The binder, a nanobody, covers a largely helical surface of a gammaproteobacterial sulfur relay protein of the TusE/DsrC/DsvC family, where charged and aromatic side chains lie beside a short loop. All structures and binding outcomes here are computed, not measured.

Target: MMTQTTSGKMQTNPYAIYNLAVCVDGREILTDQEGYIQDMDDWSEGFSKALAEREGLQLNEEHWEVIRYIRHYHEEHRVQAPVRDMIRHFSKAWGKERGNNRYLHEIFPKGGPQKQGNRLAGIRKTKGEH

Starting nanobody: QVQLQESGGGLEQPGGSLRLSCATSGVSIRLLDIGWYRQAPGKQRELVATFSFSGDTKYADFVEGRFTISRDNAKNTVYLQMNGLRPEDTAVYYCHAKSFLGSGSRGENYWGQGTQVTVSS

The predicted pose of the binder on its target:
């Protein structure tokens, strides 16, 4: 779909702002263009499922374990979980054959656990500070 | 909805043993931070034992190796084996869980109703 102008002047792309949402049980949950949630209080498991469906991903138990990890890490540290910390954790939980960067990217094919995982977990996109 | 039901409390002599159970429903315990707290009369509720974020076990210092936390994922149940009971272990013991799934930006805490443990001479 293309840009629309009013009165001959160019505005920011309104579809990038207004149509960037995930519908969950009849409610629109606002995201940015990449699918990162705007308000973390709006997150639910339904949001993860709806976003995953849009991205062509069927969530399974391992996905939920990663989503849980990311959400726990963010509550504890107030930053996104670094992929290195995820690998350390899942290497213990799943063994080295699955607890590694390659496997995490296989199950999160649209940007890996760092991007797709954080979007699904409802963690706002942040610049990171420490 | 997560529900926690404790059982296994009762009266015991010093040096005795009890095994507490926390039957969990509504969600797999693999997706919860789950453990045990206790509250003696007139005191604040305090941690007894839990599985840490990494899945390792953690115990309060007063446990001194006498208690063991365990879980059975197939039965969706967490246990507290209490050996070497002392009168100061007398308290209501609560199962506690924290879920980072469900909804909202923060994890949600769940508590059972508690089970009384009484150790008397």
């Amino acid at each position: 779909m293309m840009t629309q102008t009013t009165s001959g002047k160019m505005q920011t792309n309104p579809y990038a702002i207004y149509n960037l949402a995930v519908c969950v049980d009849g409610r629109e949950i606002l995201t940015d263009q990449e699918g990162y949630i705007q308000d973390m209080d709006d997150w639910s498991e339904g949001f993860s499922k709806a976003l995953a469906e849009r991205e062509g991903l069927q969530l399974n138990e391992e996905h939920w374990e990663v989503i849980r990890y990311i959400r726990h890490y963010h509550e504890e540290h107030r930053v996104q979980a670094p992929v290195r910390d995820m690998i350390r954790h899942f290497s213990k939980a799943w063994g080295k054959e699955r607890g590694n960067n390659r496997y995490l990217h296989e199950i999160f094919p649209k940007g890996g656990p760092q991007k797709q995982g954080n979007r699904l977990a409802g963690i706002r996109k942040t610049k990171g500070e420490h | 909805q997560v529900q926690l039901q404790e059982s296994g409390g009762g009266l015991e002599q010093p040096g005795g043993s009890l095994r507490l159970s926390c039957a969990t429903s509504g969600v797999s315990i693999r997706l919860l931070d789950i453990g045990w707290y206790r509250q003696a009369p007139g005191k604040q509720r305090e941690l007894v034992a839990t599985f840490s974020f990494s899945g390792d076990t953690k115990y309060a210092d007063f446990v001194e190796g006498r208690f063991t936390i365990s879980r059975d994922n197939a039965k969706n149940t967490v246990y507290l084996q209490m050996n070497g009971l002392r009168p100061e272990d007398t308290a209501v013991y609560y199962c506690h869980a924290k879920s980072f799934l469900g909804s909202g930006s923060r994890g949600e805490n769940y508590w059972g109703q508690g089970t009384q443990v009484t150790v008397s001479s």

Residues are numbered sequentially along each chain, without an antibody scheme. Every mutation is in the binder, and each round is compared with the baseline, the best design so far.

## Round 1

Q: Binder Ser52 has no steady contact, while in CDR3 Lys98 forms a salt bridge with target Glu75 and Gly107 hydrogen-bonds to it through the backbone. What do p.Ser52Asp, p.Lys98Arg and p.Gly107Ala do together?

A: Predicted binding is improved, and this becomes the baseline. Asp52 makes no steady contact, Arg98 only grazes target His72, and Ala107 keeps the backbone bond. These contacts do not explain the gain.

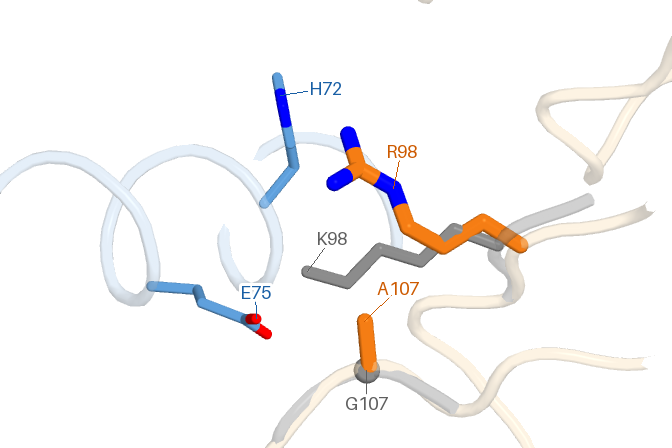
p.Lys98Arg and p.Gly107Ala near target His72 and Glu75, with old side chains gray, new ones orange and target residues blue. These views use one predicted model apiece and draw its polar contacts as dashes; a bond that most other predictions lack is treated as absent in the text.

## Round 2

Q: In CDR1, Leu32 makes a backbone hydrogen bond to target Arg68. In CDR3, Ser105 rests against target Met40 and Asp41, hydrogen-bonding to the latter. What follows from p.Leu32Gln with p.Ser105Asn?

A: The modelled interaction gets much weaker. Both hydrogen bonds disappear, and binder Leu31 loses its contacts with target Trp64 and Arg68. CDR1 may have shifted, though either mutation could be responsible.

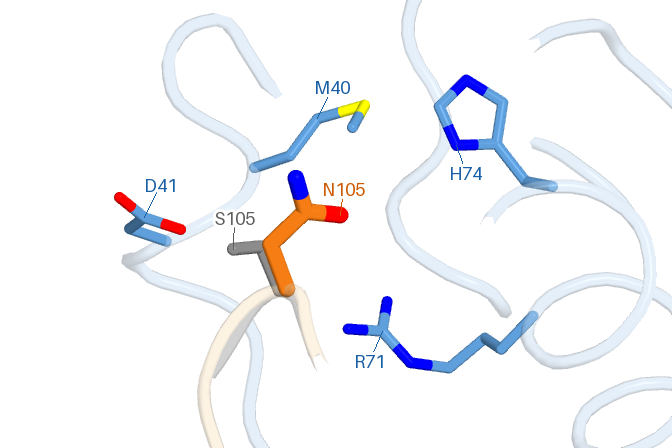
p.Ser105Asn with target Met40, Asp41, Arg71 and His74.

## Round 3

Q: Ser99, in CDR3, has no steady partner on the target. How does p.Ser99Asp fare?

A: The modelled interaction gets stronger, so Asp99 is carried forward. It forms a salt bridge with target Arg68. This charge pairing apparently outweighs the loss of binder Arg30's bridge to target Glu61 and of some binder Leu31 contacts.

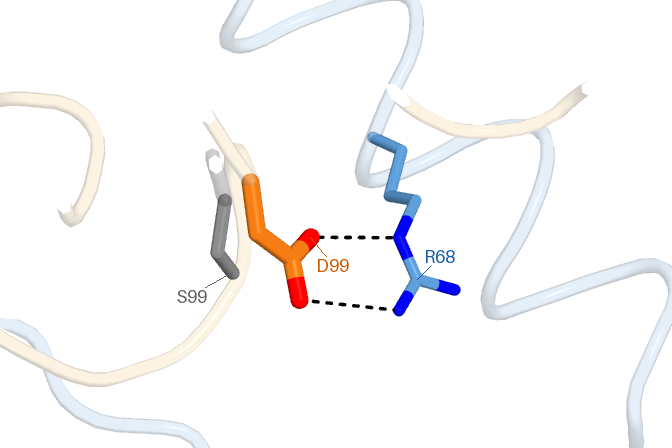
p.Ser99Asp with target Arg68.

## Round 4

Q: Arg30, in CDR1, pairs with target Glu65, and Leu101, in CDR3, lies against target Glu45, Trp64 and Arg68. What happens with p.Arg30Asn and p.Leu101Tyr?

A: Predicted binding is sharply reduced, and the nanobody cannot be placed with confidence. Tyrosine may be too bulky for the leucine's site, but the mutations are not separated here.

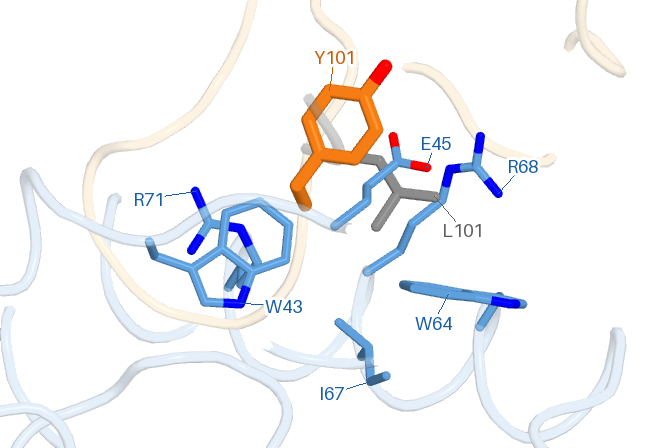
p.Leu101Tyr, laid onto the earlier design's pose, with target Trp43, Glu45, Trp64, Ile67, Arg68 and Arg71.

## Round 5

Q: In CDR2, Asp52 has no steady contact, while Phe53 sits against target Arg68, Tyr69, His72 and His89. Where do p.Asp52Ser and p.Phe53Leu lead?

A: Predicted binding is improved, giving a new baseline. The restored Ser52 brushes target His72, and Leu53 keeps all the ring's partners except His89. A smaller hydrophobic group may fit better, or shedding an unpaired charge may help.

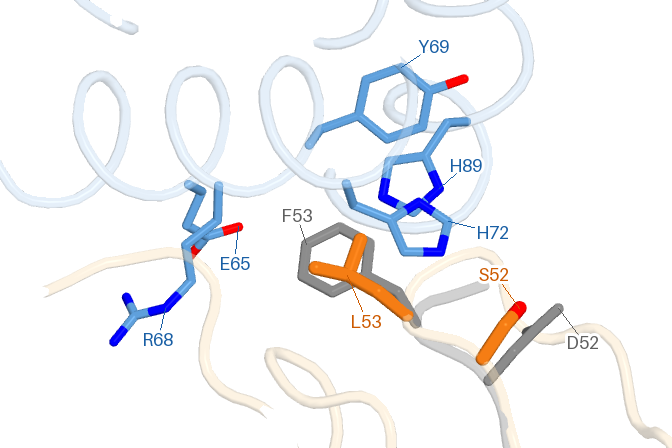
p.Phe53Leu and p.Asp52Ser with target Glu65, Arg68, Tyr69, His72 and His89.

## Round 6

Q: Leu101 nestles against target Glu45, Trp64 and Arg68. What does p.Leu101Phe do alone?

A: The modelled interaction gets far weaker. Phenylalanine touches the same residues, but binder Gly102 loses its hydrogen bonds to target Glu45, and binder Ser103 leaves target Ser44. The larger ring probably displaces the adjoining backbone, which would also fit the tyrosine result.

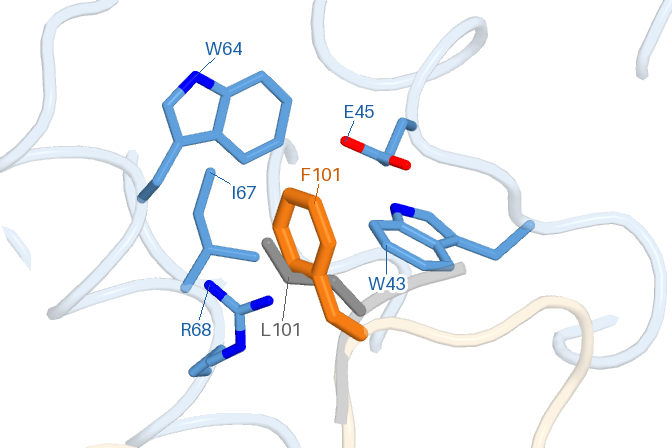
p.Leu101Phe with target Trp43, Glu45, Trp64, Ile67 and Arg68.

## Round 7

Q: Arg30 forms a salt bridge with target Glu65. What is the effect of p.Arg30Lys?

A: Predicted binding is essentially unchanged, and the baseline stays. Lysine keeps the charge but finds no steady partner, suggesting that this bridge contributes little.

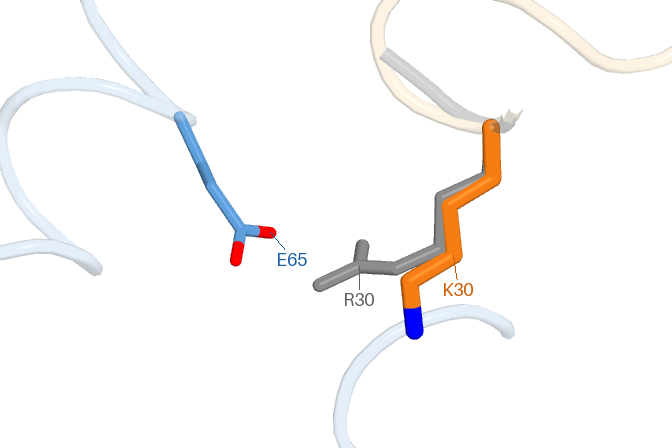
p.Arg30Lys with target Glu65.

## Round 8

Q: Val27, in CDR1, grazes target Arg68. In CDR3, Phe100 lies along target Arg68, Arg71, His72 and Glu75, and Gly102's backbone bonds to target Glu45. How do p.Val27Asn, p.Phe100Gln and p.Gly102Tyr fare?

A: Predicted binding is greatly reduced, and no reliable binding arrangement emerges. Losing the ring and crowding the glycine's site are both plausible causes, though neither is isolated.

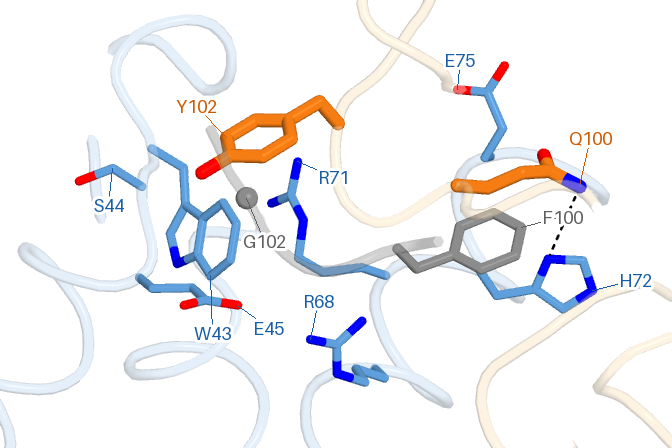
p.Phe100Gln and p.Gly102Tyr with target Trp43, Ser44, Glu45, Arg68, Arg71, His72 and Glu75.

## Round 9

Q: Leu53 touches target Arg68, Tyr69 and His72. In the current baseline, Arg98 pairs with target Glu75 and Asp99 with target Arg68. What comes of p.Leu53Phe, p.Arg98Leu and p.Asp99Ser?

A: The modelled interaction gets much weaker. Phe53 trades target His72 for Glu65 and His89, and both CDR3 salt bridges vanish. Binder Asp33 takes up target Arg68, apparently without compensating. The lost charge pairs probably matter, but their share is unknown.

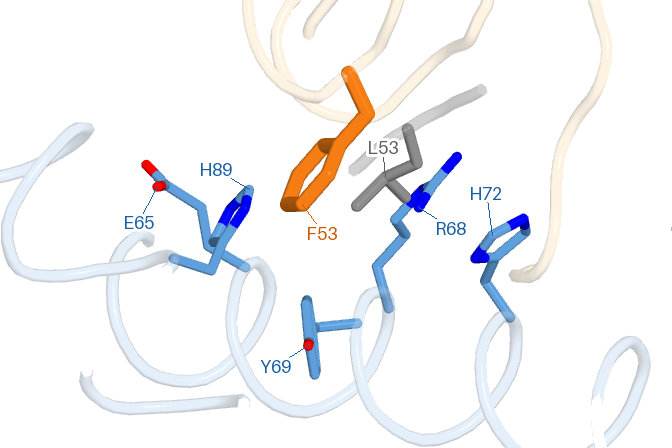
p.Leu53Phe with target Glu65, Arg68, Tyr69, His72 and His89.

## Round 10

Q: Ser54, in CDR2, skims target His72 and His89, Gly102 bonds to target Glu45, and Ser105 meets target Met40 and Asp41. What do p.Ser54His, p.Gly102Lys and p.Ser105Trp bring?

A: Predicted binding is reduced by a wide margin. His54 settles against target Tyr69 and His72, and Trp105 also reaches target Arg78, but Lys102 exchanges the Glu45 bonds for a backbone bond to target Arg71. The added bulk may distort CDR3.

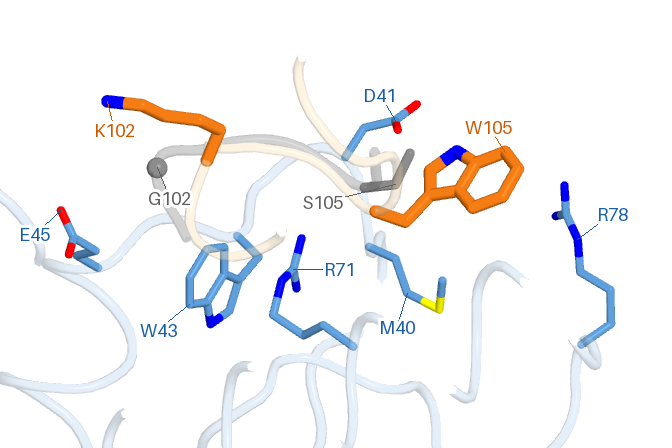
p.Ser105Trp and p.Gly102Lys with target Met40, Asp41, Trp43, Glu45, Arg71 and Arg78.

## Round 11

Q: Phe100 covers target Arg68, Arg71, His72 and Glu75, with a backbone hydrogen bond to Arg71. What about p.Phe100Trp?

A: The modelled interaction gets weaker. Tryptophan keeps those contacts, but binder Arg106 replaces Arg98 as the partner of target Glu75, and binder Gly102 loses its bonds to target Glu45. The wider ring seems to nudge the loop out of register.

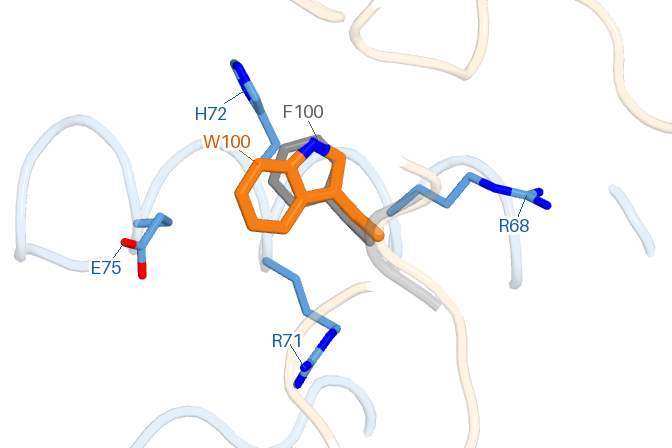
p.Phe100Trp with target Arg68, Arg71, His72 and Glu75.

## Round 12

Q: Gly102 hydrogen-bonds to target Glu45, including backbone to backbone. What does p.Gly102Asn do by itself?

A: Predicted binding is reduced. Asn102 loses those bonds and only brushes target Trp43 and Arg71, while binder Ser103 leaves target Ser44. Glycine probably permits a close approach or turn that side chains hinder, consistent with the tyrosine and lysine variants.

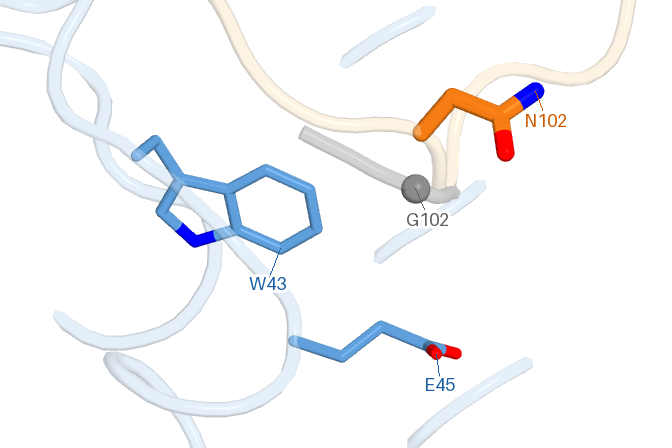
p.Gly102Asn with target Trp43 and Glu45.

## Round 13

Q: Asp99 pairs with target Arg68. How does p.Asp99Gly compare?

A: The modelled interaction gets far weaker, leaving the nanobody's placement uncertain. Earlier designs with Ser99 still docked, so beyond removing the charge, glycine may make the loop too flexible.

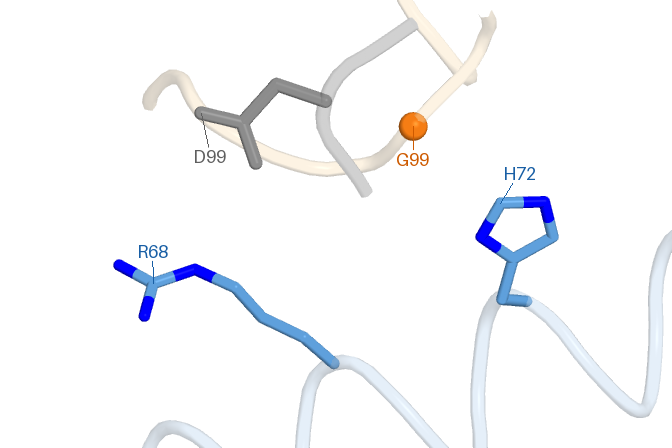
p.Asp99Gly with target Arg68 and His72.

## Round 14

Q: Asp33, in CDR1, hydrogen-bonds to target His72, and Leu101 contacts target Glu45, Trp64 and Arg68. What results from p.Asp33Asn with p.Leu101Val?

A: Predicted binding is strongly reduced. Asn33 only grazes target His72 and Glu76. Val101 keeps the leucine's partners and adds target Trp43, yet binder Gly102 and Ala107 each lose a hydrogen bond. The shorter, branched valine may reseat the loop, or the lost His72 bond may matter.

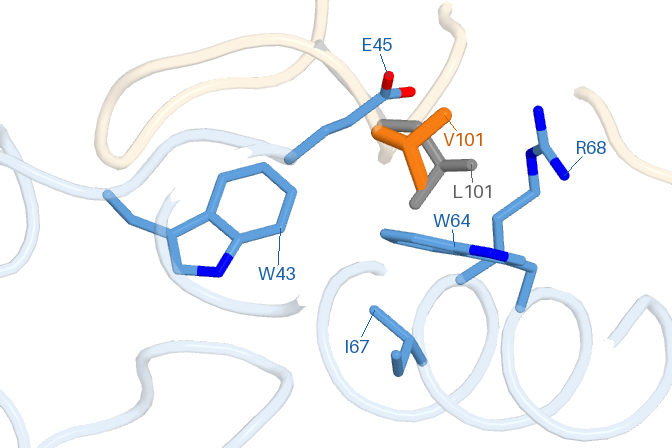
p.Leu101Val with target Trp43, Glu45, Trp64, Ile67 and Arg68.

## Round 15

Q: Arg106, in CDR3, lightly touches target Arg71 and Glu75. What does p.Arg106Lys do?

A: Predicted binding is about the same, so the baseline is retained. Lysine makes the same glancing contacts, suggesting that either basic residue serves here.

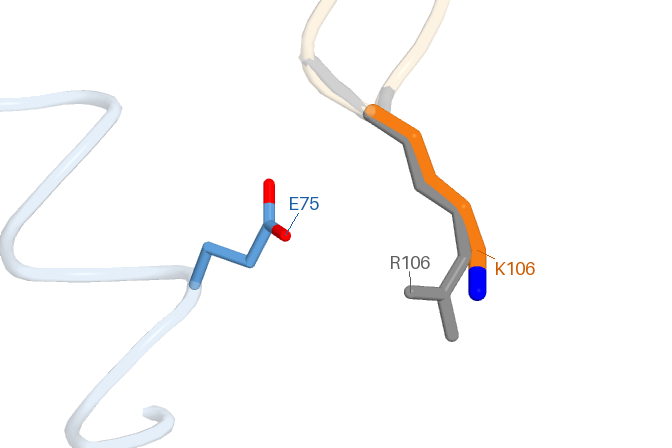
p.Arg106Lys with target Glu75.

## What this target wants

The best design comes from round 5 and carries p.Phe53Leu, p.Lys98Arg, p.Ser99Asp and p.Gly107Ala. Its interface is confidently modelled, and predicted binding is greatly improved over the start.

Final nanobody: QVQLQESGGGLEQPGGSLRLSCATSGVSIRLLDIGWYRQAPGKQRELVATFSLSGDTKYADFVEGRFTISRDNAKNTVYLQMNGLRPEDTAVYYCHARDFLGSGSRAENYWGQGTQVTVSS

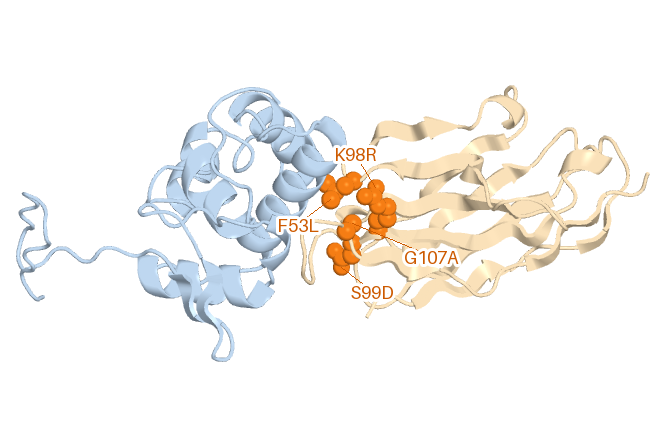
The final complex, with the target pale blue, the binder pale orange and side chains that differ from the start as orange spheres.

The predictions favor an interface carried mainly by CDR3. The clearest preferences, each tested alone, are binder Asp99 for a charge pair with target Arg68, Phe100 for a modest ring along the helix, Leu101 for an aliphatic fit against target Trp64, and Gly102 for backbone bonding to target Glu45.

Support is less direct for a basic Arg98 facing target Glu75, a hydrophobic Leu53 against target Tyr69, an acidic Asp33 at target His72 and a small, polar Ser105 at target Asp41, since these changed only in combinations. Binder positions 30 and 106 accept arginine or lysine.

The models disfavor glycine at binder position 99, a larger ring at 100, aromatics at 101 and side chains at 102. Added bulk in this stretch tends to cost the backbone bonds to target Glu45, even when the mutated residue keeps its own contacts.